# Reading a Charged and Greasy Surface: A Binder Design Tutorial

How does a small protein hold a surface that is greasy in one place and strongly charged in another? This site offers leucines, isoleucine and valine, which favor nonpolar partners, set among many arginines, which favor acids and hydrogen-bonding groups. A binder has to serve both without burying a charge that has no partner.

The target is a JetD domain-containing protein of the Wadjet anti-phage system from Pseudonocardia; the sequence may be one domain of it. The binder is a 66-residue miniprotein with three strands, a loop and a helix. Everything said here about structure and binding is computed, not measured.

Target sequence: MLNGRLFDCSTEERLSLGLLRSRIVPSPQLPHEVGAGPATLIVENIATYDSLACELPPDGEVGRVVLGRGNDLGSVLTGLAAVPPCELRYFGDLDVEGLRIARRGAASAAVLGLPELCPAARLYALLVEHGHPQPAKARTVADLPALVAWLPESVRGPVGDTFAAGRRLAQEWVGRELLRTVDLAEV

Starting binder sequence: GVIAVFTSRIRARIDGVERVLLVDLAVDEDDGEETARILAIFDNPDSEPIPMSADQLRIVRDELNR

This is the structural model for those sequences.
Amino acid sequence: MLNGRLFDCSTEERLSLGLLRSRIVPSPQLPHEVGAGPATLIVENIATYDSLACELPPDGEVGRVVLGRGNDLGSVLTGLAAVPPCELRYFGDLDVEGLRIARRGAASAAVLGLPELCPAARLYALLVEHGHPQPAKARTVADLPALVAWLPESVRGPVGDTFAAGRRLAQEWVGRELLRTVDLAEV
Amino acid sequence: GVIAVFTSRIRARIDGVERVLLVDLAVDEDDGEETARILAIFDNPDSEPIPMSADQLRIVRDELNR
């Protein structure tokens, strides 16, 4: 018995399996093997993905880096579920869309039986410390505490203040120059 | 258990207004039977999940099956 079905009805009211199969993208984009570490790090943007692929240490917690593909994150996670990693980390833009993508990804990972999708706490801390806030698209955020709740506690205040000021922190501020100067054994 | 999660983008007329919606979906498999369910519906990537009435969900389901 599947509680919570929105299509609580006969087989003819269910979604067509043929249509669903045509929409499933099972493989992650641009996988990069780092080492033997137990974590897979999902990175939202290609430029930051490239920087991390170059700079992550082979003996650190991250064994593999993959591209998150934004709103197609569910498809990336579906692909990962075929051979689940021991741990999952996510790093993306600090803006309203970026956090909503991360939150939807966390819910999707749970539904897929994957490990919890945790924020890459070290990388988000670096972004808050070193990034320069830029104007963001005007957005109404009804529940700012709920939006930032997924983030590590230490950055929720600063990120909330950034959003309240109509600003965002683009992930690319955590670039190769910065990454070369810091310890990335943990992210 | 759940074998896939993905997002579908649809156009649906809700309360007389045509809207573009993002729909998060899960595909379940139990004993060889596969079914799909809606996890959440959004106006856009920036929005919170939007609540839908039973009648509105029927419209969304019909569009997903189109």

In the starting binder, V5 and F6 on strand 1 meet the target's nonpolar side chains and R23, while D24, E33, D46 and E48 pair with target arginines. Each mutant below is compared with the running best, which at first is this starting design.

## 1. Q56E and N65L

Both positions lie on the binder's helix. What happens when Q56 gains a charge and N65 becomes greasy?

Prediction: predicted binding is essentially unchanged, and the running best stays. Q56 has no steady target contact before or after. N65 packs on the target's L15 and hydrogen-bonds to the backbone of S16; L65 keeps only the packing. The pose shifts, and the salt bridge to the target's R14 passes from the binder's E33 to D28. That exchange may be why little is lost.

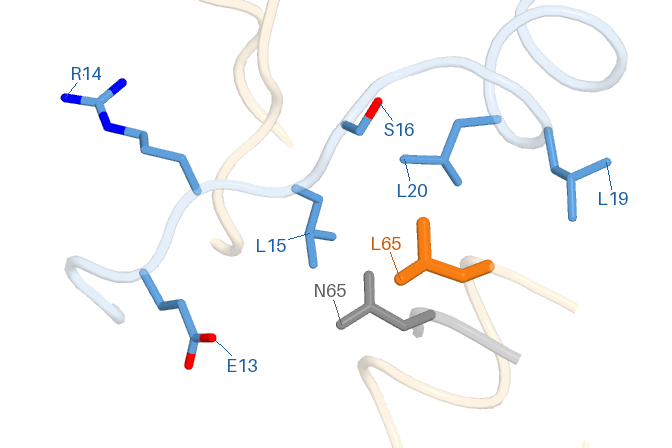
Replacement N65L near target residues E13, R14, L15, S16, L19 and L20, with the old side chain gray, the new one orange and the target blue. In every panel, a dashed line is a polar contact in that particular model; the text counts only contacts that most of the models share.

## 2. A4W and S47T

A4 sits on strand 1 and S47 in the loop. Does more bulk at both places help?

Prediction: this mutant ranks level with the running best, which is kept. A4 only grazes the target's I24, T78 and L112, whereas W4 packs on R21 and I24. S47 brushes R100, and T47 packs on R100 and L147. The contacts grow without a predicted gain, and they don't explain why.

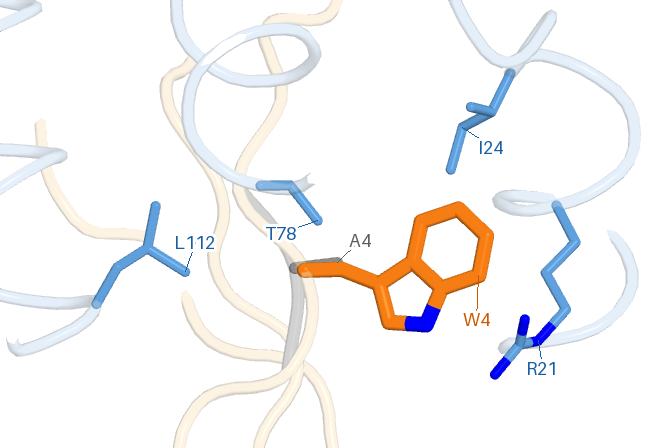
Replacement A4W, drawn with target residues R21, I24, T78 and L112.

## 3. L22R and E48K

One replacement puts a positive charge on strand 2, and the other reverses a charge in the loop. How does a site rich in arginine respond?

Prediction: the mutant is less likely to bind, by the model, and is set aside. L22 has no steady contact in the running best, but E48 forms salt bridges with the target's R100 and R103. The mutant's pose is too uncertain to read. A likely reason is that K48 would set positive charge against positive charge, though L22R may share the blame.

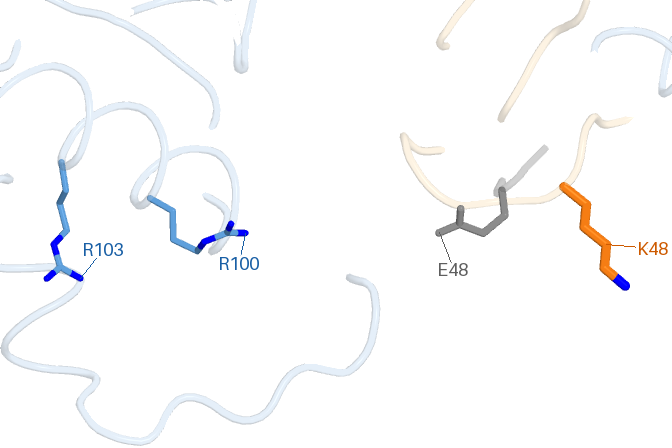
Replacement E48K, drawn with target residues R100 and R103.

## 4. L39F and E48D

L39, on strand 3, becomes aromatic, while E48 keeps its negative charge on a shorter side chain. Does either change matter?

Prediction: the mutant comes out about even, so the running best is unchanged. L39 lightly touches the target's V111, and E48 pairs with R100 and R103. The new contacts can't be read reliably. The result would fit a loop position that needs no exact side-chain length, since D48 is still an acid.

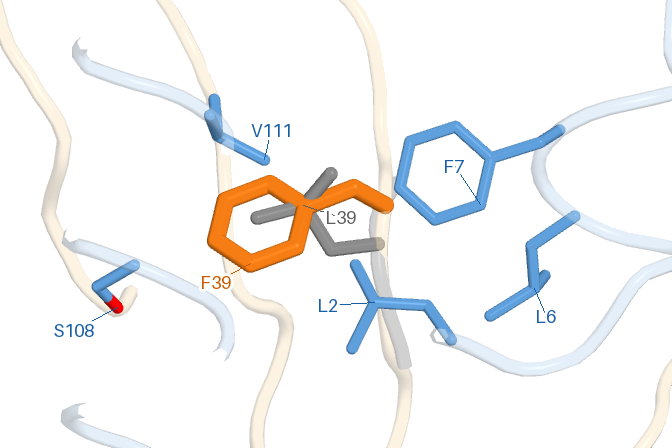
Replacement L39F, drawn with target residues L2, L6, F7, S108 and V111.

## 5. I3L and S47H

On strand 1, I3 changes to another greasy residue of the same size; in the loop, S47 becomes a larger ring. What should we expect?

Prediction: neither help nor hurt is expected, and the running best stands. I3 makes slight contact with the target's T78 and L112, and S47 with R100. The model gives no dependable view of the new side chains. At position 3 the swap is mild, which may be why it costs nothing visible.

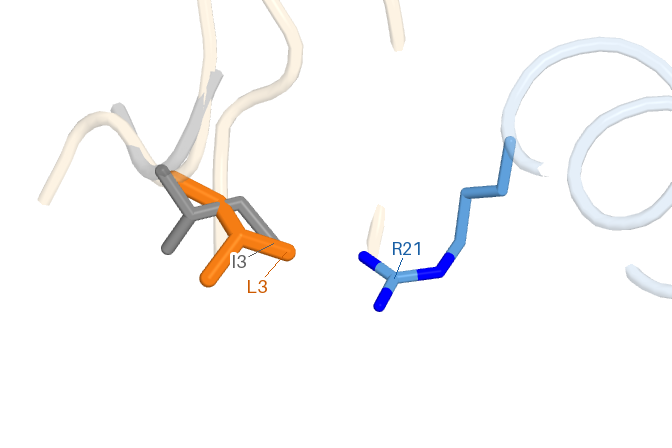
Replacement I3L, drawn with target residue R21.

## 6. L22F and R61Y

L22 on strand 2 and R61 on the helix both become aromatic. Can a ring stand in for the charge of R61?

Prediction: predicted binding stays about the same, and the mutant isn't carried forward. Position 22 lacks a steady contact either way. R61 packs on the target's E13 and forms a salt bridge with it; Y61 loses the salt bridge but packs on E13 and L15. The new contact with a leucine may offset the lost charge pairing.

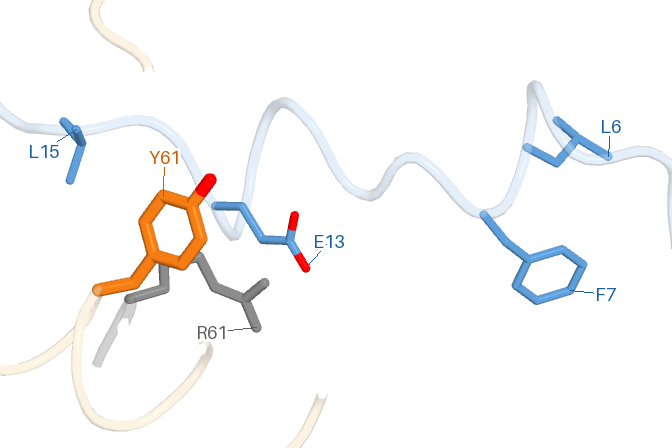
Replacement R61Y, drawn with target residues L6, F7, E13 and L15.

## 7. L25E and E34R

On strand 2 a greasy residue becomes an acid, and on strand 3 an acid becomes a base. How well does this region take new charges?

Prediction: the mutant ranks lower, and the running best remains. L25 sits lightly against the target's L15, and E34 against L17. No reliable pose shows where the new side chains go. One plausible cause is that E25 puts a charge where a greasy side chain had faced a leucine, but the two replacements aren't separated.

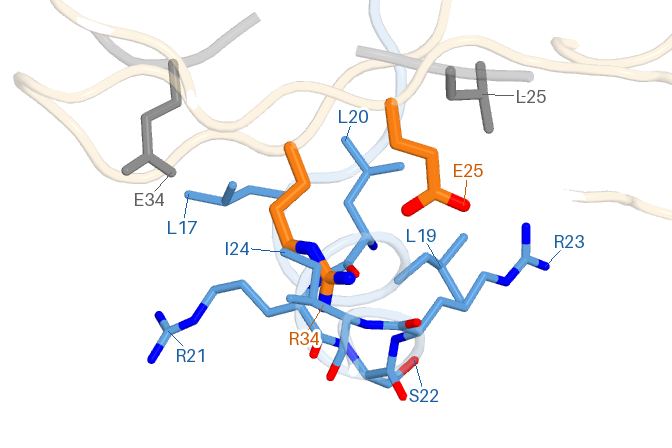
Replacements E34R and L25E, laid onto the earlier design's pose, with target residues L17, L19, L20, R21, S22, R23 and I24.

## 8. A26S and E48P

A26, on strand 2, gains a small polar group, and E48 in the loop gives up its charge. Is that charge essential?

Prediction: the mutant is neither ahead nor behind to any clear degree, so the running best is kept. Position 26 still just grazes the target's V111. E48 loses its salt bridges with R100 and R103, though P48 still packs on R100. Nearby, the binder's D46 trades its salt bridge with R139 for one with K137, which may soften the loss.

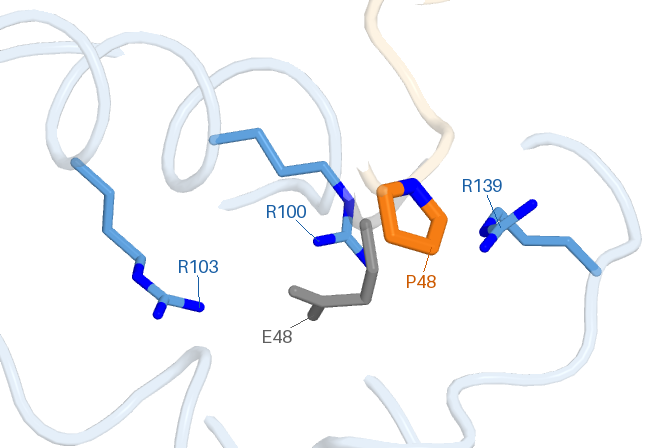
Replacement E48P, drawn with target residues R100, R103 and R139.

## 9. A26Y and V27M

These neighbors on strand 2 both become larger. Is there room?

Prediction: the pair is expected to hurt, and it is dropped. A26 barely meets the target's V111, and V27 has no steady contact in the running best. The mutant's own contacts are unclear. Tyrosine is far bulkier than alanine, so crowding at position 26 is a reasonable guess, and one that fits the tolerated A26S. V27M may also contribute.

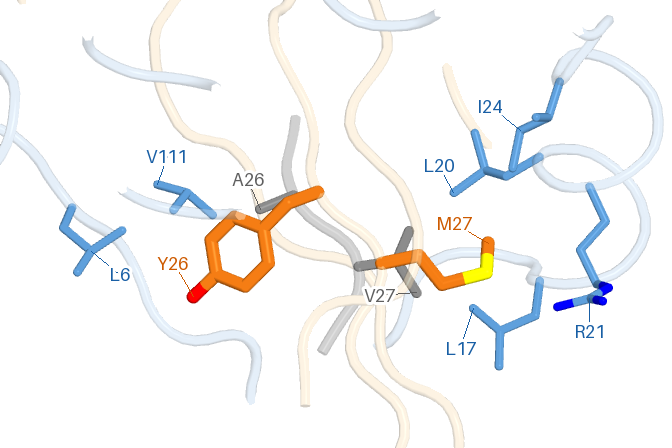
Replacements V27M and A26Y, drawn with target residues L6, L17, L20, R21, I24 and V111.

## 10. V27E and T35D

Now two acids are added, at V27 on strand 2 and T35 on strand 3. Do they profit from the arginines nearby?

Prediction: the mutant comes out behind, and the running best holds its place. T35 packs on the target's R14, while V27 has no steady partner. An acid beside R14 might look attractive, yet the ranking falls. With no trustworthy pose, the contacts can't say which replacement is responsible.

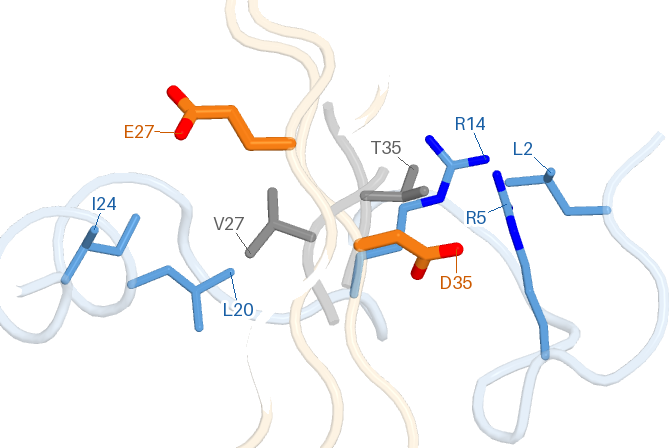
Replacements T35D and V27E, laid onto the earlier design's pose, with target residues L2, R5, R14, L20 and I24.

## 11. R37H and N65A

R37 on strand 3 loses most of its positive charge, and N65 on the helix is cut back to a small side chain. How much were they contributing?

Prediction: predicted binding is unchanged within the model's resolution, and the running best stays. R37 only skims the target's V111, and H37 has no steady contact. N65 packs on L15 and bonds to the backbone of S16; A65 does neither. Those contacts may therefore add little, which agrees with the earlier N65L result.

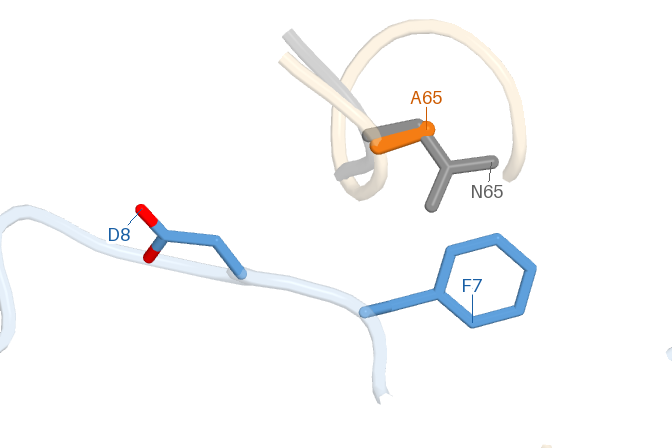
Replacement N65A, with the old binder laid onto the new pose and target residues F7 and D8 drawn.

## 12. S47N and P51D

Both replacements are in the loop. Position 47 lies by the target's R100, while P51 has no steady contact. What do an amide and an acid do here?

Prediction: the mutant ranks far higher and becomes the running best, carrying both S47N and P51D forward. S47 only brushes R100; N47 packs on it and hydrogen-bonds to the target's N71 and R104. D51 still touches nothing steadily. The amide's hydrogen bonds are a likely contributor, as threonine at 47 packed without them, but P51D can't be ruled out.

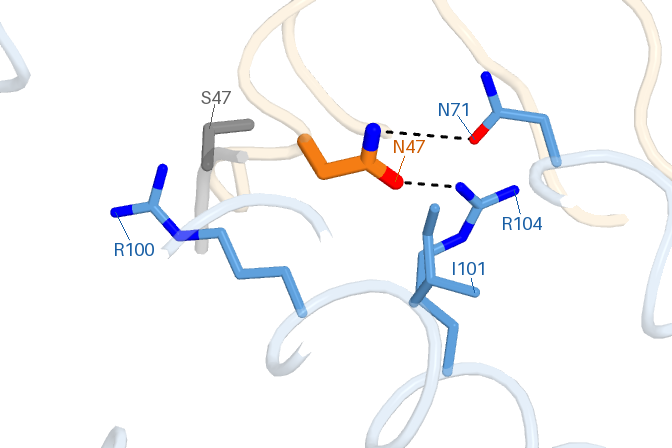
Replacement S47N, with the old binder laid onto the new pose and target residues N71, R100, I101 and R104 drawn.

## 13. F6L and R61Y

R61Y returns, this time beside a strand 1 change that swaps an aromatic ring for a smaller greasy side chain. Does the new partner matter?

Prediction: the mutant is expected to hurt, and the running best is retained. F6 packs on the target's R23 and I24, but L6 reaches only I24. R61 packs on L15, and Y61 touches R5, F7 and L15. Losing the ring at position 6 is the likelier cause, because R61Y was neutral earlier, though in a different background.

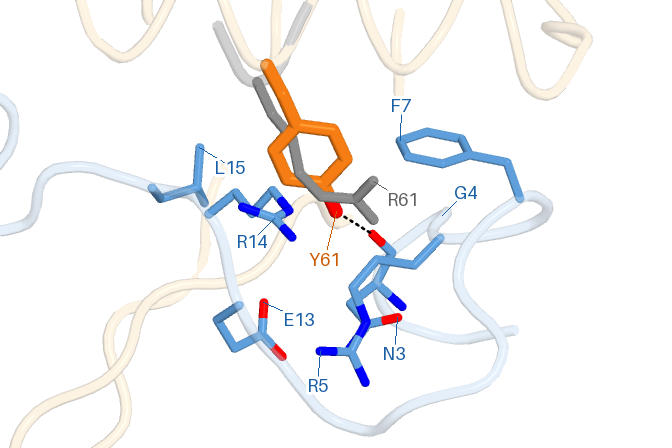
Replacement R61Y, drawn with target residues N3, G4, R5, F7, E13, R14 and L15.

## 14. P45D and N65Q

P45, in the loop, becomes an acid, and N65, on the helix, gains length. Which matters more, a new charge or a longer amide?

Prediction: the mutant comes out ahead and is the new running best, adding P45D and N65Q to the earlier pair. P45 barely touches the target's E97; D45 forms a salt bridge with R139, and its backbone hydrogen-bonds to the same residue. N65 gives up its hydrogen bonds to the backbone of R14 and S16, while Q65 still packs on L15. The opposite charges of D45 and R139 probably help, but the pair was never split.

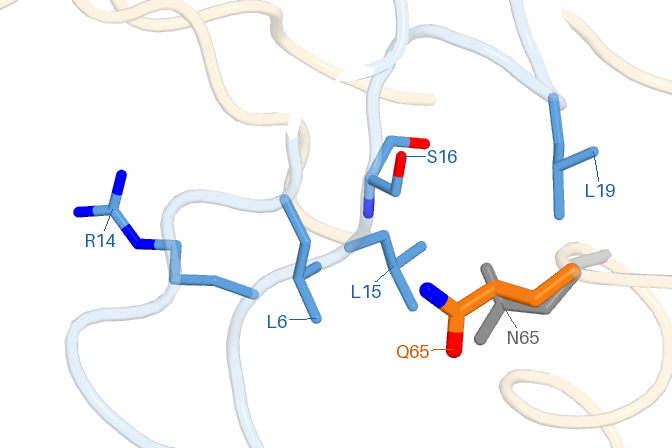
Replacement N65Q, drawn with target residues L6, R14, L15, S16 and L19.

## 15. A4K and S8P

Two strand 1 positions change: A4 gains a long positive side chain, and S8 becomes proline. What does the strand give up?

Prediction: this mutant ranks lower, so the running best stays. A4 lightly touches the target's T78 and L112, and K4 packs on T78. S8 packs on R23 and hydrogen-bonds to it, while P8 only grazes it. Proline's side chain can't form that hydrogen bond, a plausible reason for the drop, although A4K may add to it.

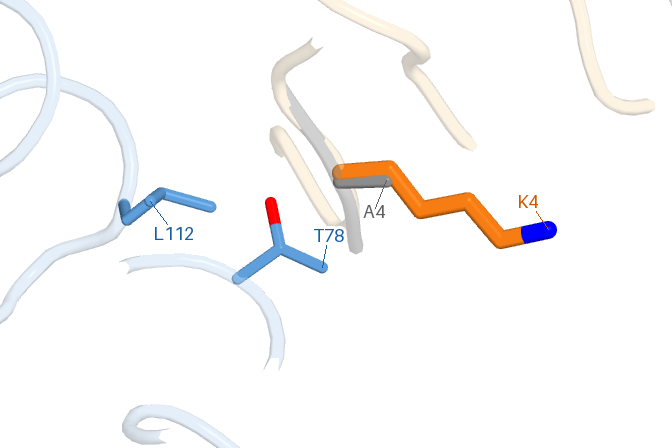
Replacement A4K, drawn with target residues T78 and L112.

## 16. D24E and N47D

D24, on strand 2, keeps its charge but grows longer, and N47 in the loop trades its amide for an acid. Are these close substitutes good enough?

Prediction: the mutant is much less likely to bind, by the model, and is rejected. In the running best, D24 forms a salt bridge with the target's R104, and N47 bonds to N71 and R104 while packing on R100. No dependable pose shows what replaces them. Negative charge is kept or added here, so a shortage of it is an unlikely cause; the blame can't be divided.

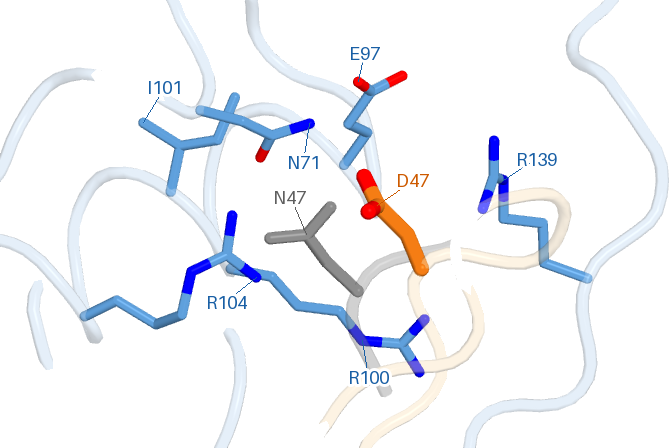
Replacement N47D, drawn with target residues N71, E97, R100, I101, R104 and R139.

## The best design

The overall best is the mutant from trial 14, which carries S47N, P51D, P45D and N65Q. It ranks far higher than the starting design, and its modelled interface is confident.

Final binder sequence: GVIAVFTSRIRARIDGVERVLLVDLAVDEDDGEETARILAIFDNDDNEPIDMSADQLRIVRDELQR

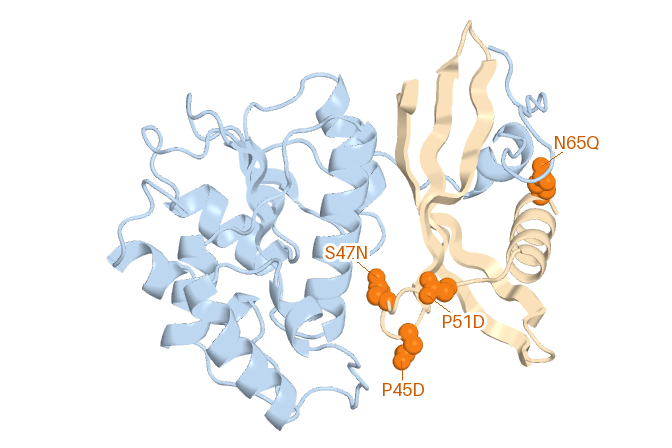
The whole final complex, with the target pale blue, the binder pale orange, and the side chains that differ from the start as orange spheres.

## What this target wants from a binder

The predictions favor a loop that answers arginines. Asparagine at 47, which meets the target's N71, R100 and R104, belongs to the largest gain, and aspartate at 45, which pairs with R139, belongs to the next. Each arrived with a partner, so the credit stays shared. At 48, aspartate and proline are tolerated but lysine appears in a losing pair, so the main thing to avoid there is positive charge.

On strand 1, the predictions favor keeping an aromatic at 6 against I24 and a serine at 8 for R23. On strand 2, D24 pairs with R104, and even glutamate there is a risk, though it was tested only beside N47D. Small side chains suit position 26. V27 is best left alone: both methionine and glutamate fell, each in company.

The helix is more forgiving. Position 65 accepts leucine, alanine or glutamine, and tyrosine at 61 was neutral once. Above all, the predictions favor placing acids and amides where target arginines can meet them, keeping greasy side chains against leucines, and remembering that more contact doesn't always mean a better rank.